# How a three-helix minibinder meets a mixed, charged surface on a DUF1273 protein

## The surface being covered

The binder covers a patch of its target where aromatic and greasy side chains sit among many charged ones, some on helices and some on loops. The target is a DUF1273 domain-containing protein from unclassified Alistipes, and the sequence shown may be only one domain of it. The binder is a minibinder of 81 residues. Nothing here is measured: the structures are modelled, and each effect on binding is computed from how a structure prediction model rated the interface.

Target sequence: MDKQRSVSVSFTGHRSYRDEGRRQLDDVLQMLYKDGYRRFLTGMAWGFDLAAARAVIDLQQSHDDVQLVAVEPFAGFRDLFEDDLAAEYDEVLAACSERVTVCDTHTVMSYRLRNDYLVDHAAVVVAWYDGGREGGTAYTVKRARRSGVPVINLRPSEQLSLPGL

Starting binder sequence: MSKKVSEEEIKKAIRDILEKNNLDGFNLDETVDKYYEKIAKKQEDLSEMFAGKPPRKYLRLLTYYIEEFIAGIAFDEDDDE

Predicted starting complex, target first:
Amino acid sequence: MDKQRSVSVSFTGHRSYRDEGRRQLDDVLQMLYKDGYRRFLTGMAWGFDLAAARAVIDLQQSHDDVQLVAVEPFAGFRDLFEDDLAAEYDEVLAACSERVTVCDTHTVMSYRLRNDYLVDHAAVVVAWYDGGREGGTAYTVKRARRSGVPVINLRPSEQLSLPGL
Amino acid sequence: MSKKVSEEEIKKAIRDILEKNNLDGFNLDETVDKYYEKIAKKQEDLSEMFAGKPPRKYLRLLTYYIEEFIAGIAFDEDDDE
Repeated sequence: MDKQRSVSVSFTGHRSYRDEGRRQLDDVLQMLYKDGYRRFLTGMAWGFDLAAARAVIDLQQSHDDVQLVAVEPFAGFRDLFEDDLAAEYDEVLAACSERVTVCDTHTVMSYRLRNDYLVDHAAVVVAWYDGGREGGTAYTVKRARRSGVPVINLRPSEQLSLPGL
Repeated sequence: MSKKVSEEEIKKAIRDILEKNNLDGFNLDETVDKYYEKIAKKQEDLSEMFAGKPPRKYLRLLTYYIEEFIAGIAFDEDDDE
């Protein structure tokens, strides 16, 4: 694992997230900072990705060595966002020290490759995940677990019947 | 609040995405129905994300949601779900 990856944290989570877990997220970000993590990667999707990025921006107010990295699936991904979502996107992007665009072309594969990048360039994944088997968040959590990358799931209760028992 | 995202809008988006990405398999209609059944389990999330908003304002985001959902399944080695 390279030096940059060893201090990197990626986020994955549901698009329906509405700050329900902000307190837990702030606590985990403080813990990760104390453990030496400095580089935080967001997939820039609405919901958890952008909300987690906003929490990192708040962490940056107390810690000037915290980096936020935008990881976009394709060139022009920003153009999908309008109104309040576009404003949130632009605020997060302005706080990023790095902007990674995984693919040149908008395809279904570009979203998977963005999720692969998030796992492959992080030592820890912080998630807001309901335990479902399907969708982009499920894919990213599954890949992280298969790759031996720890997943910290902030969603408070996983049912006993969820995958990964 | 109780407003649902149209089945026909979802299926049309799935069909267009599958054809554009050469993911339609042997039978397009069966493949569309397969993905629709999986996405329909998420209808409450879809309603929460898009309810109370004009559908055309969020059509782009709905398409993006469906694209990413398909991407999380279509290329998975264990994709027999």

Three regions of the target matter for following the trials. One is a greasy and aromatic area around Trp46, Leu80, Val108 and Tyr111. The second is basic, with Arg15, Arg18, Arg112 and Arg114. The third is acidic, with Glu82 and Asp83 in one loop and Asp130 and Glu134 in another. In the starting model, the binder's helix 3 runs across the middle, helix 2 flanks it, and the end of helix 1 reaches Val108. Each trial alters the parent sequence, meaning the best design so far.

## Helix 1 and the aromatic side of helix 3

Trial 1 tests Lys20Leu/Tyr65Gln. On the binder, Lys20 in helix 1 only grazes target His106, while Tyr65 in helix 3 lies against target Arg15 and Trp46. Predicted binding is far weaker, and the parent sequence stays. The model no longer places either new side chain with confidence, so there are no contacts to compare. Losing an aromatic ring beside Trp46 may contribute, but the two swaps are not separated.

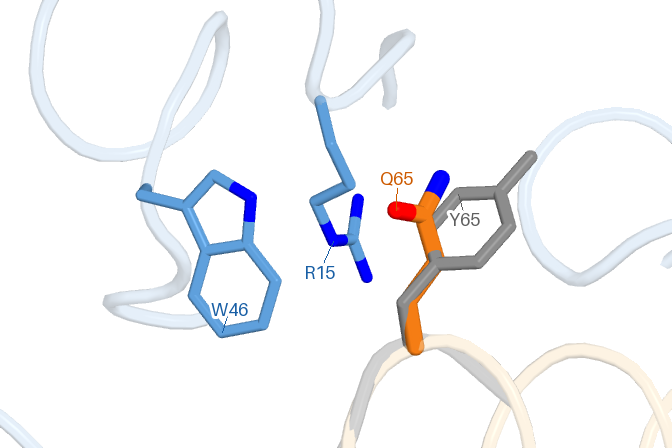
Close-up of Tyr65Gln with target residues Arg15 and Trp46, the old side chain in gray, the new one in orange and the target in blue. Only one of the repeated predictions is pictured each time, with dashes for its possible hydrogen bonds; the text counts only contacts that most of the models share.

Trial 2 pairs Asn21Ser/Glu81Asp. Binder Asn21, in helix 1, hydrogen-bonds to the backbone of target Val108 and rests against that residue; Glu81, in the C-terminal loop, has no steady contact. The pair ranks lower than the parent sequence, which is kept. Ser21 only brushes Val108, and Asp81 still touches nothing steadily. Nearby, binder Leu23 also loses Val108. The shorter serine probably reaches the target less well.

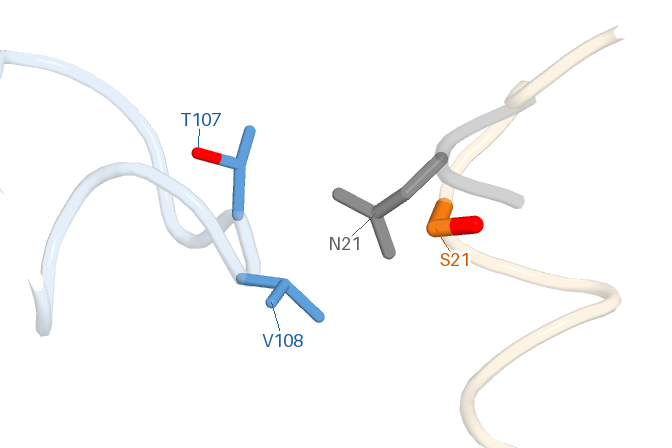
Close-up of Asn21Ser with target residues Thr107 and Val108.

Trial 3 makes Arg60Asn/Phe75Met, both in helix 3. Arg60 forms a salt bridge with target Glu82, packs against Leu80 and hydrogen-bonds to the backbone of the target's Asp79. Phe75 covers target Val108, Met109 and Arg112. Predicted binding is weaker, so neither swap is carried forward. Asn60 makes only slight contact with Leu80 and Glu82, and Met75 now meets Arg112 and Tyr139. A likely cause is the loss of a positive charge near Glu82, of an aromatic ring near Val108, or of both.

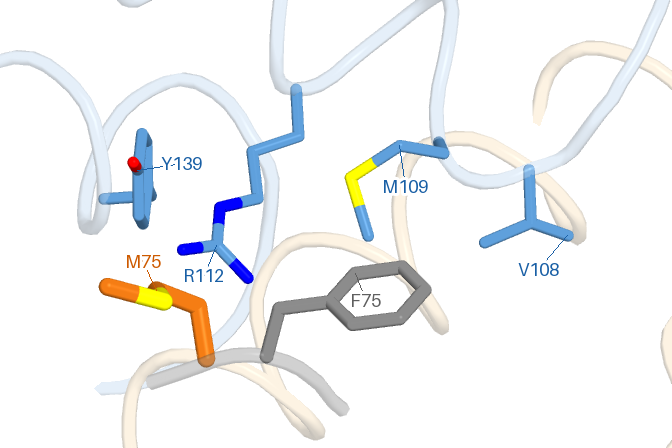
Close-up of Phe75Met with target residues Val108, Met109, Arg112 and Tyr139.

## Facing the target's Asp130 to Tyr139 stretch

Trial 4 tries Lys41Thr/Lys42Glu in helix 2. Lys41 has no steady contact in the parent sequence, whereas Lys42 forms a salt bridge with target Asp130. The result ranks lower, and the parent sequence stands. Glu42 now sits near Asp130 with the same charge, and it also rests on target Glu134. Repulsion between these acids is a plausible reason, though Lys41Thr came along too.

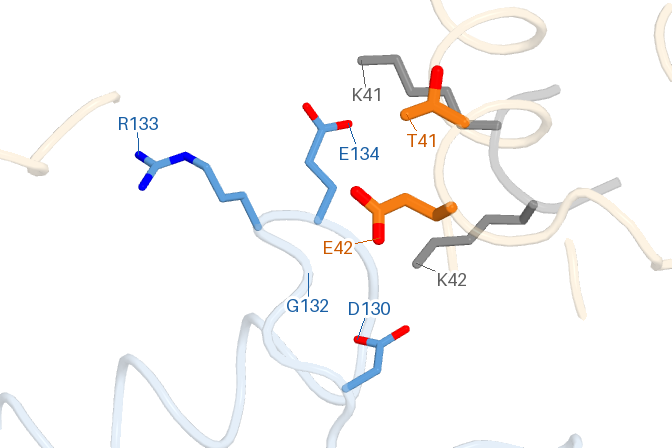
Close-up of Lys42Glu and Lys41Thr with target residues Asp130, Gly132, Arg133 and Glu134.

Trial 5 is a single swap, Asp79Tyr, in the binder's C-terminal loop. The binder's Asp79 has no steady contact with the target. Predicted binding is stronger, and Tyr79 joins the parent sequence. The new side chain hydrogen-bonds to target Glu134. Binder Lys41 takes up a salt bridge with that same glutamate as Lys38 gives one up, and binder Asp76 now rests on Tyr139. Replacing an acid near Glu134 with a neutral, polar ring probably helps.

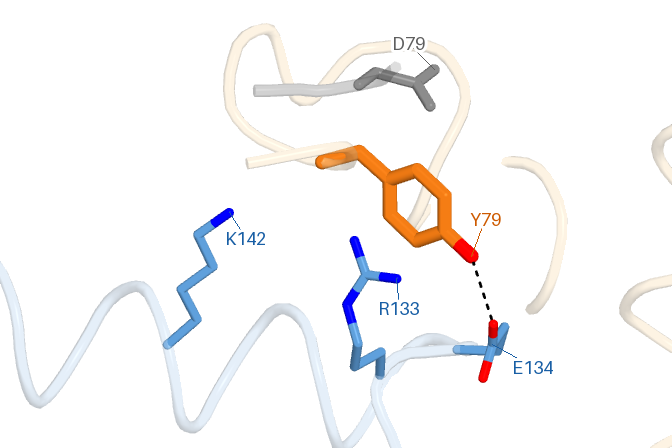
Close-up of Asp79Tyr with target residues Arg133, Glu134 and Lys142.

Trial 6 is Gly72Phe, in helix 3. Gly72 lies close to target Gly135, Gly136 and Tyr139 with only faint contact. The swap ranks lower and is dropped. Phe72 gains plenty of surface, touching Tyr111, Arg112, Asn115, Gly135, Gly136 and Tyr139. Elsewhere, though, binder Lys41 loses Glu134, Tyr64 loses His106 and Asp78 loses its salt bridge with Arg146. The bulky ring may be shifting its neighbors, at a cost its own contacts do not repay.

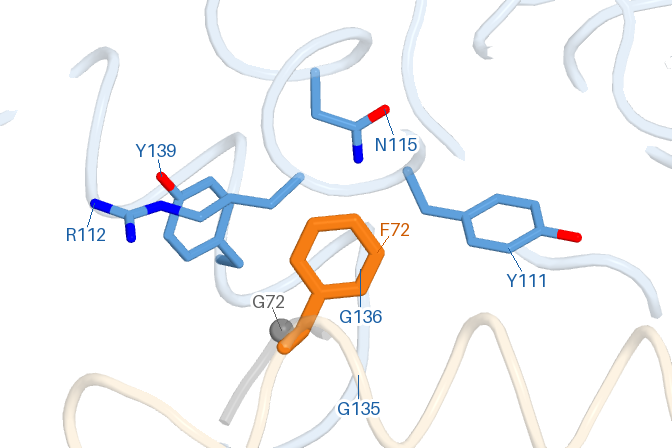
Close-up of Gly72Phe with target residues Tyr111, Arg112, Asn115, Gly135, Gly136 and Tyr139.

## Helix 2 by the Arg15 loop, and the Trp46 contact

Trial 7 combines Met49Lys/Lys53Tyr. Met49, in helix 2, lies on target Arg15 and Ser16; Lys53, in the loop after it, has no steady contact. Predicted binding is stronger, and both swaps are carried forward. Lys49 keeps Arg15 and Ser16, adds Arg18 and hydrogen-bonds to the backbone of Tyr17, while Tyr53 hydrogen-bonds to target Asp84. Binder Leu46 now meets Arg15 and Ser16, and Phe50 meets Leu85. The added polar contacts may explain the gain, but the trial does not say which swap matters more.

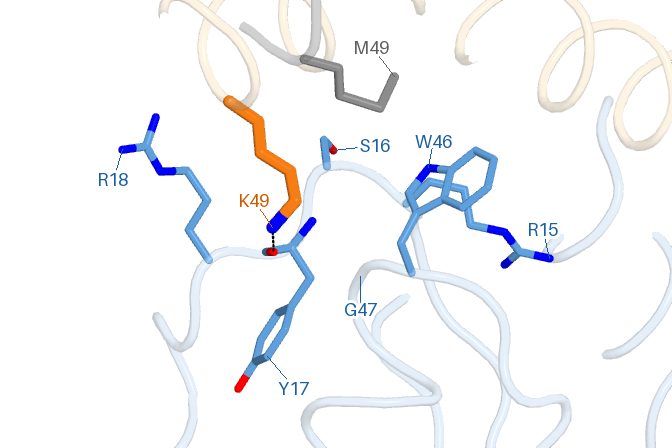
Close-up of Met49Lys with target residues Arg15, Ser16, Tyr17, Arg18, Trp46 and Gly47.

Trial 8 puts three swaps in helix 3, Leu61Gln/Tyr64Leu/Phe75Tyr. Leu61 packs against target Trp46, Tyr64 spans Trp46, Leu80 and His106, and Phe75 covers Val108, Met109 and Arg112. The combination ranks far lower, and the parent sequence is retained. Gln61 hydrogen-bonds to Trp46 and touches Leu85, Leu64 keeps only Leu80, and Tyr75 holds its old contacts while its backbone hydrogen-bonds to Arg112. Binder Lys49 loses its contacts with Arg15, Ser16 and Tyr17. Losing the aromatic ring at 64 may hurt, but the three effects cannot be split.

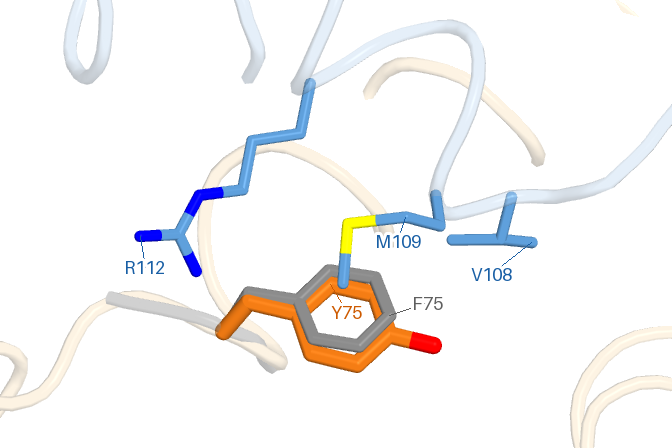
Close-up of Phe75Tyr with target residues Val108, Met109 and Arg112.

Trial 9 tests Asp45Asn/Leu46Met/Leu61Met. In helix 2, Asp45 barely reaches target Ser16 and Leu46 sits on Arg15 and Ser16; in helix 3, Leu61 lies against Trp46. Predicted binding is far weaker, and none of the three is kept. Asn45 rests on Ser16, while Met46 and Met61 both contact Trp46. Lys49 also turns to Trp46, giving up Arg15, Ser16 and Tyr17. That lost set of contacts may matter, yet it seems a modest explanation for so large a drop.

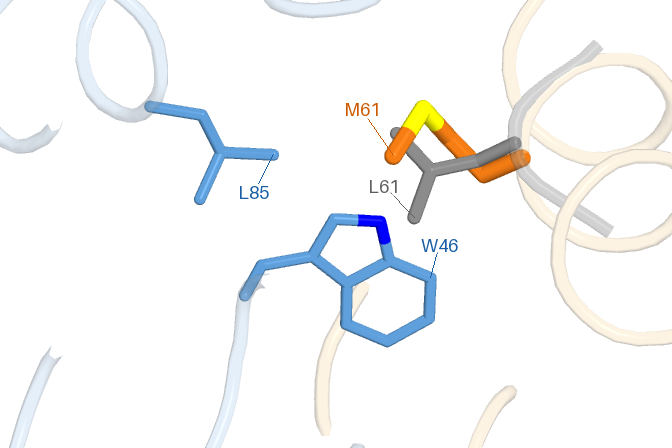
Close-up of Leu61Met with target residues Trp46 and Leu85.

Trial 10 brings Leu61Val/Tyr64Phe/Glu68Trp to helix 3. Leu61 and Tyr64 have the contacts described in trial 8, and Glu68 forms salt bridges with target Arg15 and Arg114 while resting on Tyr111. The triple swap ranks far lower and is set aside. The model gives no reliable placement for any of the new side chains. Removing a negative charge between two arginines is one likely cause among the three changes.

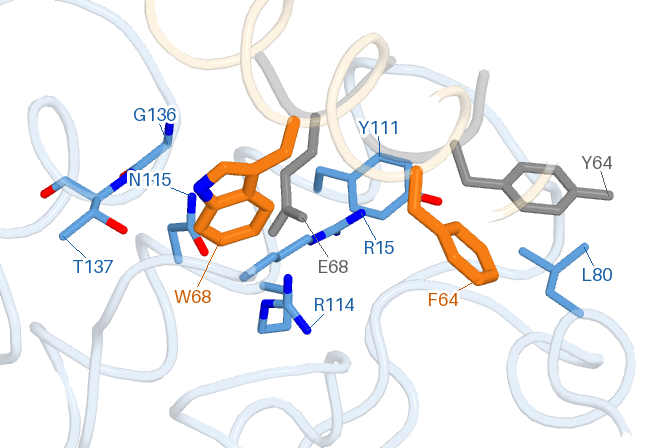
Close-up of Glu68Trp and Tyr64Phe with target residues Arg15, Leu80, Tyr111, Arg114, Asn115, Gly136 and Thr137.

## The Val108 edge

Trial 11 joins Leu23Phe/Tyr64Ile. Leu23, in the loop after helix 1, sits on target Val108, and Tyr64 again spans Trp46, Leu80 and His106. Predicted binding is weaker, so the parent sequence remains. Phe23 still meets Val108, and Ile64 holds Trp46 and Leu80 but loses His106. The missing aromatic, polar side chain at 64 could account for this, although Leu23Phe is not ruled out.

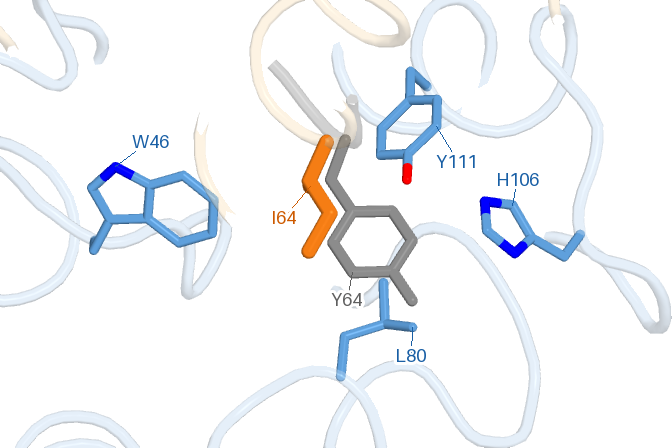
Close-up of Tyr64Ile with target residues Trp46, Leu80, His106 and Tyr111.

Trial 12 is Asn21Tyr alone. Asn21 still hydrogen-bonds to the backbone of Val108 and rests on it. The swap ranks lower and goes no further. Tyr21 spreads over target Thr107 and Val108, and binder Glu67 also comes to touch Val108, but the hydrogen bond is gone. More surface apparently does not make up for that bond.

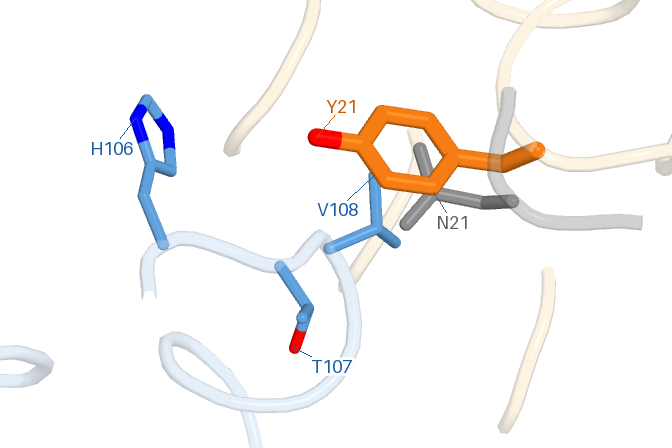
Close-up of Asn21Tyr with target residues His106, Thr107 and Val108.

## Charged side chains across helices 2 and 3

Trial 13 makes Lys49Met/Lys57Tyr. Lys49 contacts target Arg15, Ser16 and Arg18 and hydrogen-bonds to the backbone of Tyr17; Lys57, in helix 3, forms a salt bridge with Asp83. Predicted binding is far weaker, and both lysines stay. Met49 keeps Arg15, and its backbone hydrogen-bonds to Arg18. Tyr57 rests on Glu82, and binder Arg56 picks up the salt bridge with Asp83. Leu46 loses Arg15 and Ser16, and Phe50 loses Trp46. The loss of polar contact at 49 is a reasonable suspect, but Lys57Tyr may share the blame.

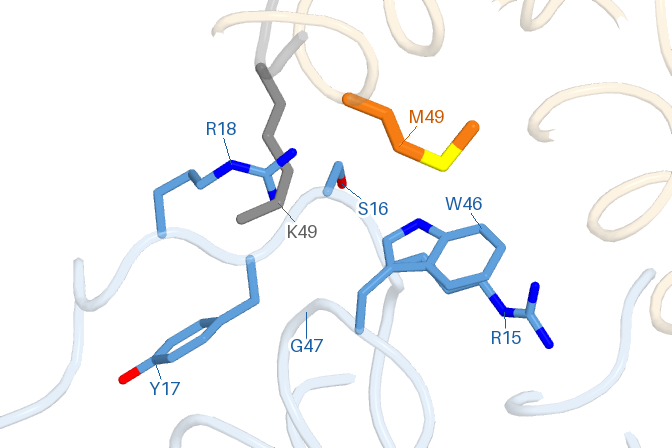
Close-up of Lys49Met with target residues Arg15, Ser16, Tyr17, Arg18, Trp46 and Gly47.

Trial 14 pairs Leu61Val/Glu67Asp in helix 3. Leu61 packs against Trp46, and Glu67 hydrogen-bonds to target His106 and Tyr111 and lies against both. The pair ranks far lower and is not adopted. Neither new side chain is placed with confidence. Both are shorter than the originals, so lost reach is possible, but the model shows no contacts to confirm it.

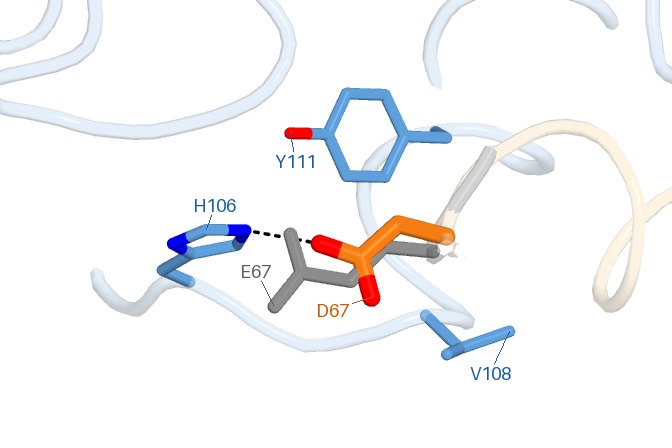
Close-up of Glu67Asp with target residues His106, Val108 and Tyr111.

Trial 15 is Glu68Ile by itself. Glu68 bridges to Arg15 and Arg114 and rests on Tyr111. Predicted binding is far weaker, and the glutamate stays. The model cannot place Ile68 reliably. An uncharged side chain cannot form salt bridges with the two arginines, which is the likeliest reason.

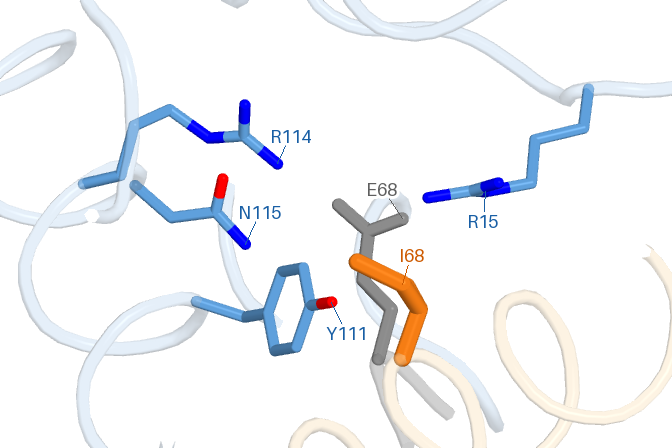
Close-up of Glu68Ile with target residues Arg15, Tyr111, Arg114 and Asn115.

## Helix 3 beside Tyr111 and Tyr139

Trial 16 combines Lys38Gly/Glu48Asn/Ala71Val. In helix 2, Lys38 forms a salt bridge with target Glu134 and Glu48 barely reaches Arg18; in helix 3, Ala71 touches Val108. Predicted binding is stronger, and all three swaps enter the parent sequence. Gly38 scarcely meets Glu134, and Asn48 changes little. Val71 now lies against Tyr111, Arg112 and Tyr139. Its larger greasy surface may outweigh the lost salt bridge, though the swaps were not tested apart.

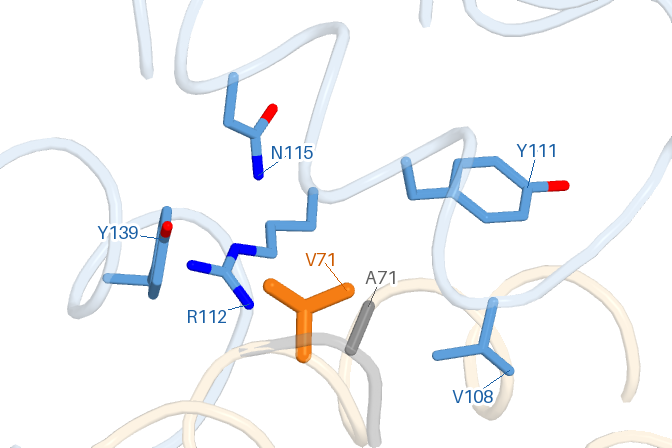
Close-up of Ala71Val with target residues Val108, Tyr111, Arg112, Asn115 and Tyr139.

## The assembled interface

The best design is the one from trial 16, carrying Lys38Gly, Glu48Asn, Met49Lys, Lys53Tyr, Ala71Val and Asp79Tyr. It ranks far higher than the start, and its modelled interface is confident. Whether it binds in reality is unknown.

Final binder sequence: MSKKVSEEEIKKAIRDILEKNNLDGFNLDETVDKYYEGIAKKQEDLSNKFAGYPPRKYLRLLTYYIEEFIVGIAFDEDYDE

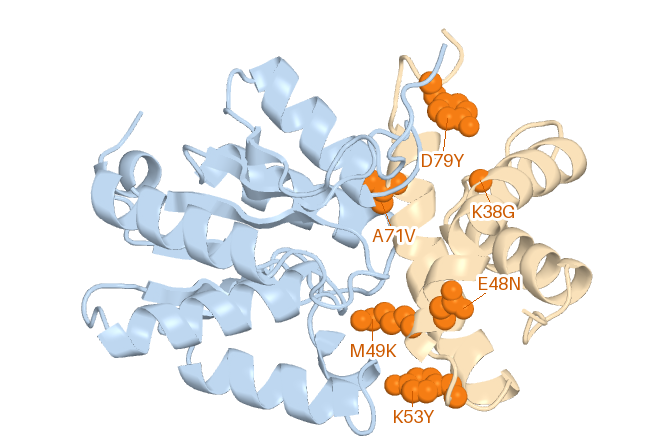
The whole final complex, with the target in pale blue, the binder in pale orange and the side chains that differ from the start as orange spheres.

## What this target wants from a binder

The predictions favor a helix that lays greasy and aromatic side chains over Trp46, Leu80 and Val108, with charges matched around them. The firmest lessons come from swaps made alone. Position 68 needs an acid facing Arg15 and Arg114. Position 21 favors asparagine, which reaches the backbone of Val108; tyrosine loses that bond, and serine fares no better in a pair. Position 72 is better left as glycine than filled with phenylalanine. Position 79 favors tyrosine over aspartate near Glu134.

Other lessons rest on combined swaps and deserve more caution. Leucine at 61, tyrosine at 64 and 65, phenylalanine at 75 and glutamate at 67 were never replaced without a predicted loss, but always in company. Lysine at 49 goes with stronger predicted binding than methionine in both directions, each time with a partner swap. Valine at 71 looks useful beside Tyr111 and Tyr139.

For charge, the predictions favor basic side chains at 42, 57 and 60, opposite Asp130, Asp83 and Glu82. The salt bridge from Lys38 to Glu134 seems dispensable, since the final model has Lys41 and Tyr79 there instead. What to avoid is an acid facing Asp130, a greasy side chain between the arginines, and extra bulk added only to gain contact.